Q: What surface does this antibody Fv cover on its target, a bacterial addiction module antidote protein of the HigA family?

Target sequence: MQMFDPPHPGEILKEMYLKPLNISVTAFAENIGVRRATVSSLINKKSSITPMMAVRLGKALKTTPDLWLGLQMEYDLWQIKQETRNNKAIENINTLIA

Starting antibody: VH: QVQLVQSGAEVKKPGSSVKVSCKASGGSISNSAVSWVRQAPGQGLEWMGWIIPSFDSTNYAQKFQGRVIITADESSNTAYMELNSLKSEDTAVYYCAKGRDVDSGDILALFLQPMAIWGQGTMVTVSS VL: DIVLTQTPLSLPVSLGDQASISCRSSQSLRLFFFGSLLHWYLQKPGQSPKLLIYKASNRASGVPDRFSGSGSGTDFTLKISRVEAEDLGVYFCSQNYYSKGRTFGAGTKLELK

Computed backbone of the complex, before any changes:
Amino acid sequence: MQMFDPPHPGEILKEMYLKPLNISVTAFAENIGVRRATVSSLINKKSSITPMMAVRLGKALKTTPDLWLGLQMEYDLWQIKQETRNNKAIENINTLIA
Amino acid sequence: QVQLVQSGAEVKKPGSSVKVSCKASGGSISNSAVSWVRQAPGQGLEWMGWIIPSFDSTNYAQKFQGRVIITADESSNTAYMELNSLKSEDTAVYYCAKGRDVDSGDILALFLQPMAIWGQGTMVTVSS
Amino acid sequence: DIVLTQTPLSLPVSLGDQASISCRSSQSLRLFFFGSLLHWYLQKPGQSPKLLIYKASNRASGVPDRFSGSGSGTDFTLKISRVEAEDLGVYFCSQNYYSKGRTFGAGTKLELK
């Protein structure tokens, strides 16, 4: 089955904002008030968008914070679905609503 | 209302290059992506690449990387596609196509617009 | 690259028939908040392609309501409720999913029986 992978929000930041605008990781980090490593970790898909980061990104890129948190939520739920496919702890949870 | 007018048909020899122009009227090329799409006789559409003139940002399909150069001259409201090292397989109609104009601050809209406006096409024939 | 597979490749019809064309993507074209980045074009004989449907289900300006698009994710359908002579030609699906450029399906020729 060919499956969907929602993009990590860091990939959206890199490919749809930083690269086309020719903005370096260093310059972007400086503008939004975080360390270069924080931005680098995000665009390399090694960290998640926090609510504070969503606010910083929204201000810098003229988006709502909701965009970034929504991308993160969709990515996280997909990742959990893959990780829990055969997880007995999850499979053993009883549905309590009829 | 927005129109794209392309340069005329060309006949080329193998190994040469062709440069096709695409001039916009009734709107600007600056606030949209301008794509080039070709169609070999009798068949389907093949995307070659795009330029976003306001960012001077280009993206080429892997098949054409190294042979195609897409440029724009915002002052003349014209985009160009140059294809080098022509082969008989490059015989096709070449179209330019653009999205509708969007606010330049709406970055995702620039990338995500469909190709709504098409030029009339330019026949390029490559034969010895 | 994202591969779009159209079926059928040829669709013979009588005028007034309903027509249905399928496009299947090798990966999801859904981008959160932006819908499905799949579009439909019609190329009439001797003409440039024209946009019919964008983002799976939105009709472009001036497109009659007998055209409808549906689907999400990987499976998309274009329907024509009553085929008219002006609808004949080749239908292409196309994607512009955010990072990989654009691709087209092979086309479906809608033609008279």

A: It covers a largely hydrophobic, mostly helical patch. The heavy chain lies against target Met16, Tyr17, Pro20, Leu21 and Leu67. Light-chain CDR-L3 meets target Pro7, Glu11, Ile12, Glu15 and Met16, while CDR-L1 reaches target Phe4 and the helix face from Asp66 to Glu74. Numbering is sequential along each chain. All structures and outcomes here come from computation, and none from measurement.

Q: What does heavy-chain I107E do?

A: This mutant scores below the starting design. Ile107 in CDR-H3 rests against target Tyr17 and Leu21, and a charged group probably suits that greasy spot poorly. The mutant cannot be placed reliably, so its contacts are unknown.

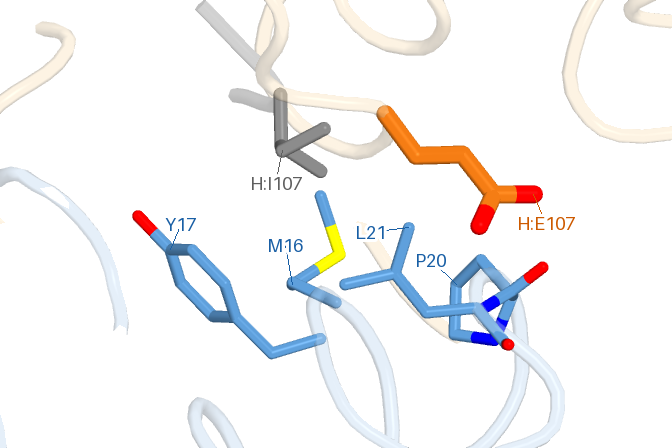
Heavy-chain I107E laid onto the earlier pose, with the old side chain gray, the new one orange, and target Met16, Tyr17, Pro20 and Leu21 blue. Each close-up shows one of several predicted models, with close polar atoms joined by dashes; a bond that most other predictions lack is treated as absent in the text.

Q: And light-chain Y98V?

A: It scores about level with the start, which remains the running best. Tyr98 in CDR-L3 touches target Pro7, Glu11, Ile12 and Met16 and hydrogen-bonds to Glu11. Valine keeps only Met16, suggesting that tyrosine's extra contacts bring little net benefit.

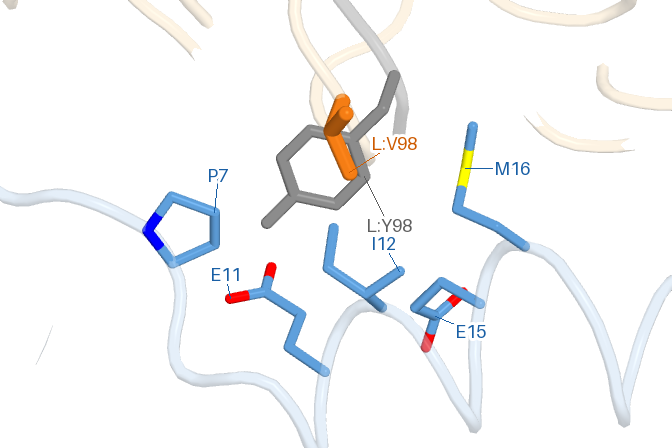
Light-chain Y98V with target Pro7, Glu11, Ile12 and Met16.

Q: How does heavy-chain I107D fare?

A: It is expected to be a weaker binder than the start. No dependable pose emerges, but both acids now point to the same inference: target Tyr17 and Leu21 prefer a nonpolar neighbor, since burying a carboxylate strips away its water.

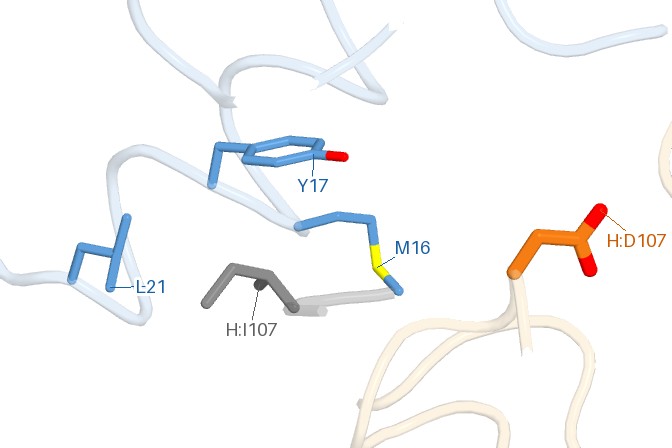
Heavy-chain I107D laid onto the earlier pose, beside target Met16, Tyr17 and Leu21.

Q: What about light-chain F33W together with Y98H?

A: The pair scores below the start. It enlarges the CDR-L1 ring that meets target Asp66 and Leu67, and shrinks the CDR-L3 ring beside target Ile12 and Met16. The new arrangement is uncertain, and neither substitution can be blamed alone.

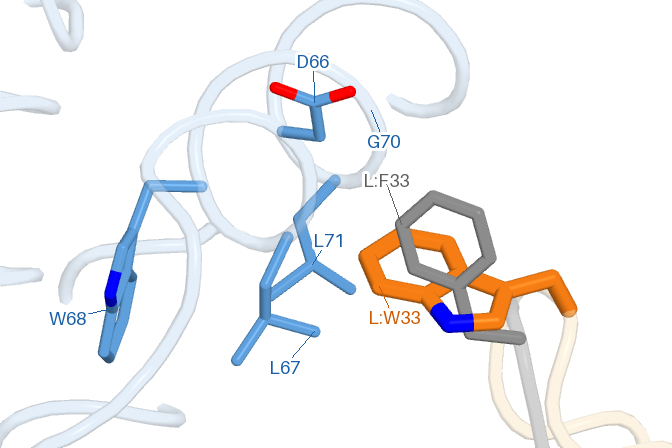
Light-chain F33W laid onto the earlier pose, near target Asp66, Leu67 and Gly70.

Q: What happens with light-chain Y98M?

A: This mutant is expected to be a stronger binder and becomes the running best. Methionine keeps tyrosine's packing against target Pro7, Glu11, Ile12 and Met16 without the hydrogen bond, and light-chain Phe33 gains contact with target Gly70. A flexible, nonpolar chain may settle into this patch better than a rigid ring.

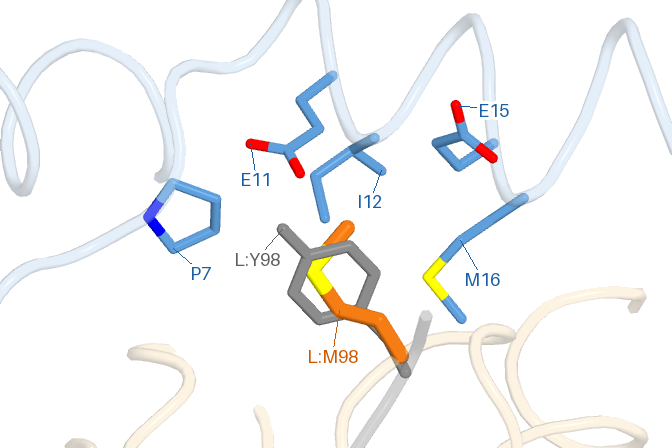
Light-chain Y98M among target Pro7, Glu11, Ile12 and Met16.

Q: And light-chain L31T?

A: It scores far below the running best. Leu31 in CDR-L1 leans on target Pro7, and the shorter, more polar threonine may lose that contact or disturb the loop. Without a trustworthy pose, both explanations remain open.

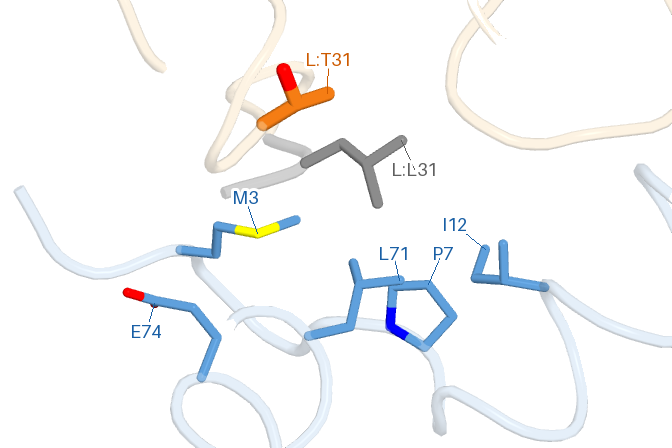
Light-chain L31T with target Met3, Pro7, Ile12 and Leu71.

Q: What comes of light-chain F33E?

A: Predicted binding is about unchanged, and the substitution is not kept. Phe33 lies against target Asp66, Leu67 and Gly70, whereas glutamate only grazes Leu67. The ring apparently contributes less than its contacts suggest.

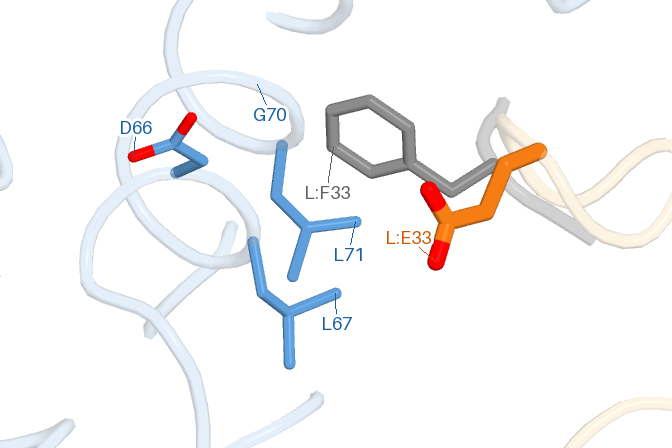
Light-chain F33E beside target Asp66, Leu67, Gly70 and Leu71.

Q: How about heavy-chain F111W?

A: A weaker binder is expected. Phe111 in CDR-H3 sits against target Met16 and Pro20. Tryptophan retains both and adds a hydrogen bond to the Met16 backbone, so the contacts do not explain the decline. The larger ring may be harder to accommodate.

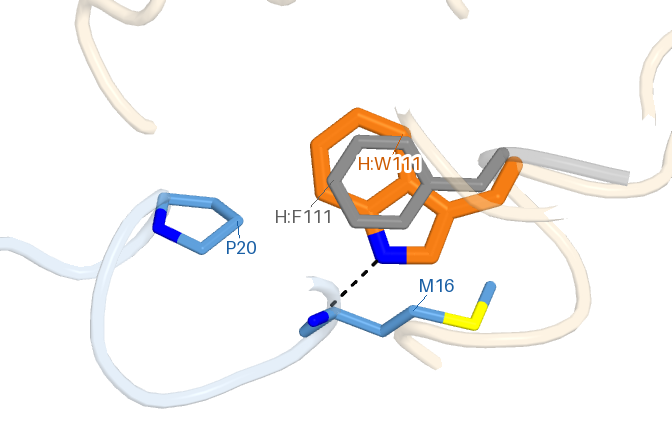
Heavy-chain F111W with target Met16 and Pro20.

Q: What do heavy-chain F55M and light-chain L31G do together?

A: This mutant scores far below the running best. Heavy-chain Phe55 in CDR-H2 covers target Leu21, and light-chain Leu31 covers target Pro7, but where their replacements sit is unclear. Glycine removes a side chain and can loosen a loop, which would fit the L31T result, though the two effects cannot be separated here.

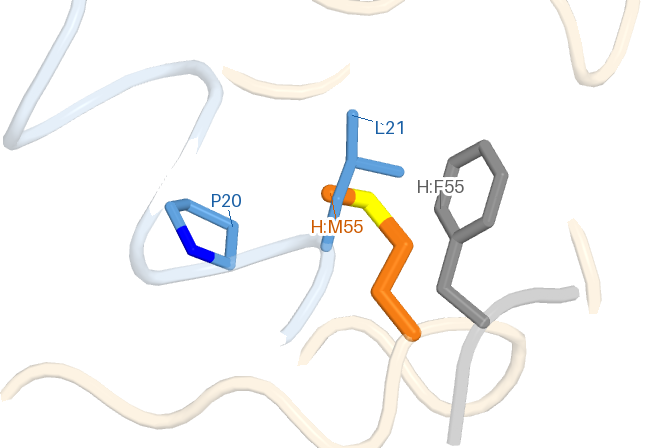
Heavy-chain F55M beside target Pro20 and Leu21.

Q: And light-chain G101P?

A: It scores above the running best and is carried forward with Y98M. Neither glycine nor proline at this CDR-L3 position makes lasting contact with the target, although heavy-chain Phe55 now reaches target Pro20. The benefit is presumably indirect, perhaps because proline restricts the backbone and steadies the loop.

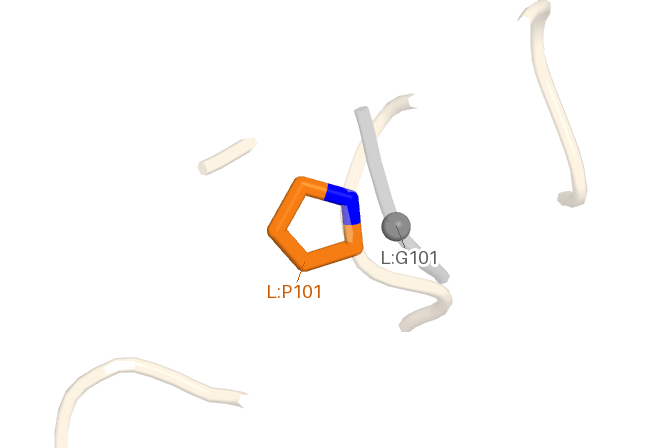
Light-chain G101P, with no target residue near enough to draw.

Q: What does light-chain M98V do in this background?

A: It is expected to be a much weaker binder. Valine holds target Ile12 and Met16 but loses Pro7 and Glu11, and a salt bridge gained between light-chain Arg30 and target Glu74 does not compensate. Valine earlier matched tyrosine, but now it displaces methionine, which seems to combine reach with a better fit.

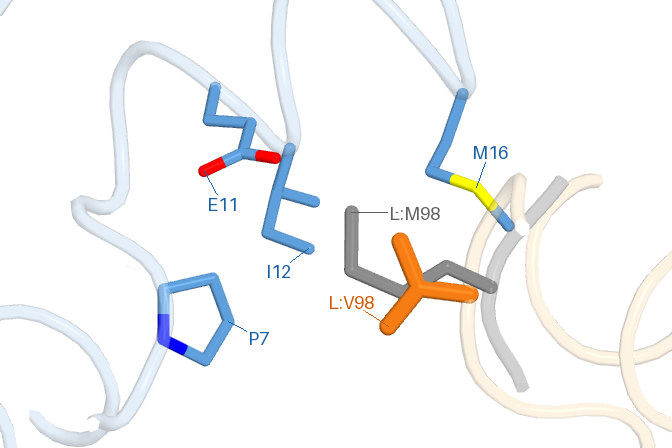
Light-chain M98V with target Pro7, Glu11, Ile12 and Met16.

Q: And light-chain M98I?

A: This one scores below the running best. Isoleucine likewise touches only target Ile12 and Met16, and heavy-chain Phe55 loses target Pro20. Hydrophobicity alone seems insufficient here, with methionine's long, unbranched shape the likely advantage.

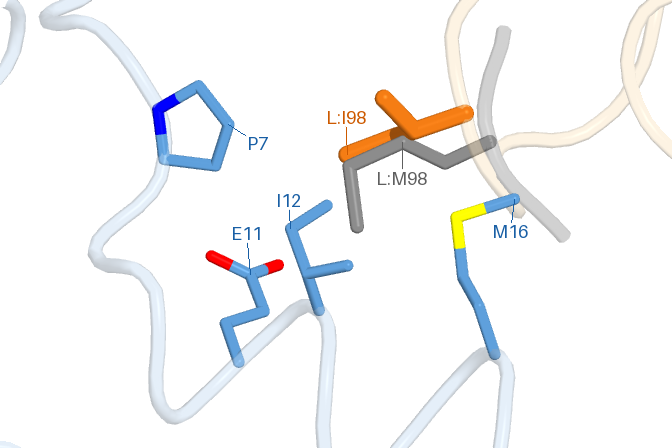
Light-chain M98I near target Pro7, Glu11, Ile12 and Met16.

Q: How does heavy-chain S57R with light-chain R30M turn out?

A: Together they are expected to make a weaker binder. Heavy-chain Ser57 in CDR-H2 only brushes target Pro20, while arginine hydrogen-bonds to its backbone and lies against both it and target Asn22. However, light-chain Met30 keeps little of Arg30's contact with target Phe4, and heavy-chain Phe55 slips off target Pro20. The losses may outweigh the gains, but neither substitution is isolated.

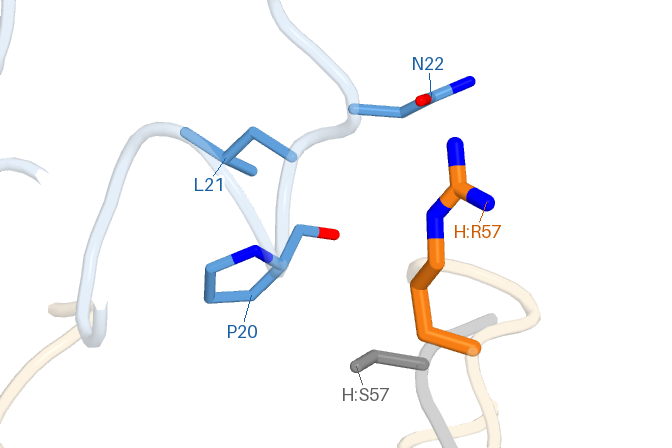
Heavy-chain S57R with target Pro20, Leu21 and Asn22.

Q: What about heavy-chain L112K?

A: The mutant scores below the running best. Leu112 in CDR-H3 touches target Met16, whereas lysine finds no stable partner. Elsewhere, heavy-chain Ile107 gains target Leu21, heavy-chain Phe55 loses target Pro20, and light-chain Phe32 trades target Gly70 for Pro6 and Pro7. A charge plausibly disrupts the nonpolar cluster around target Met16.

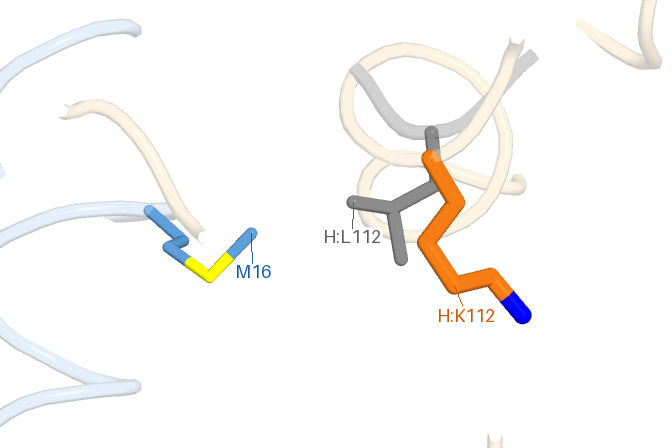
Heavy-chain L112K beside target Met16.

Q: What happens with light-chain R30Y and F32T?

A: The pair scores above the running best and is kept. In CDR-L1, Arg30 touches only target Phe4, while Tyr30 spreads across target Met1, Met3, Phe4 and Pro6 and hydrogen-bonds to Glu74. Light-chain Thr32 gives up Phe32's contacts with target Gly70 and Met73, keeps Leu71 and Glu74, and also hydrogen-bonds to Glu74. Light-chain Ser28 gains a hydrogen bond to the target Phe4 backbone, and light-chain Leu31 reaches target Ile12. The loop probably fits the target's N-terminal stretch more closely, though the credit belongs to the pair.

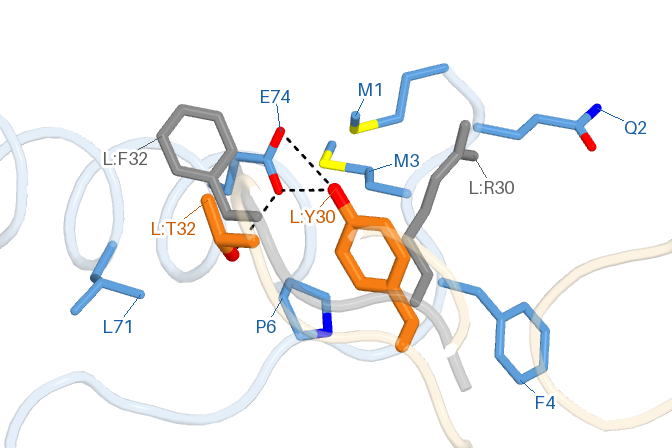
Light-chain R30Y and F32T with target Met1, Met3, Phe4, Pro6, Leu71 and Glu74.

Q: Which design is best overall?

A: The one carrying light-chain R30Y, F32T, Y98M and G101P, with the heavy chain unchanged. It is expected to be a much stronger binder than the start, although confidence in its modelled interface is only moderate.

Its sequence is: VH: QVQLVQSGAEVKKPGSSVKVSCKASGGSISNSAVSWVRQAPGQGLEWMGWIIPSFDSTNYAQKFQGRVIITADESSNTAYMELNSLKSEDTAVYYCAKGRDVDSGDILALFLQPMAIWGQGTMVTVSS VL: DIVLTQTPLSLPVSLGDQASISCRSSQSLYLTFFGSLLHWYLQKPGQSPKLLIYKASNRASGVPDRFSGSGSGTDFTLKISRVEAEDLGVYFCSQNYMSKPRTFGAGTKLELK

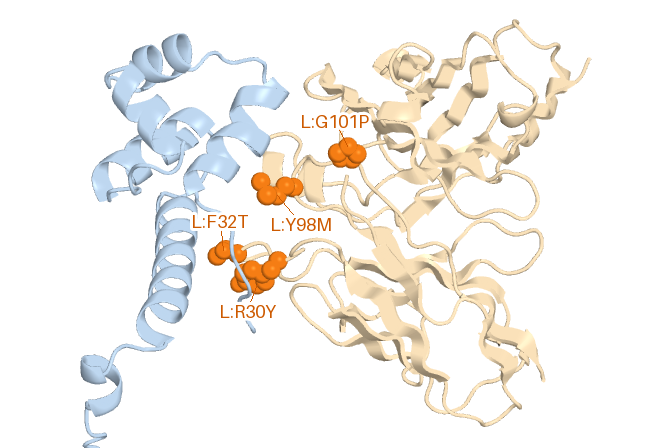
The whole final complex, with the target pale blue, the binder pale orange and the side chains that differ from the start as orange spheres.

Q: So what does this target want from a binder?

A: The predictions favor nonpolar cover over target Met16, Tyr17, Pro20 and Leu21, supplied by heavy-chain Phe55, Ile107, Leu108, Phe111 and Leu112. Over target Pro7 and Ile12, they favor light-chain Leu31 and a long, flexible Met98, with Pro101 possibly steadying CDR-L3. They also favor light-chain Tyr30 and Thr32 together, offering an aromatic ring to the target's N-terminal stretch and two hydroxyls to its Glu74.

They disfavor acids at heavy-chain 107, tryptophan at 111 and lysine at 112, along with threonine at light-chain 31 and valine or isoleucine in place of light-chain Met98. Light-chain 33 is more forgiving, tolerating glutamate. Across this surface, a well-fitting side chain appears to matter more than an extra hydrogen bond alone.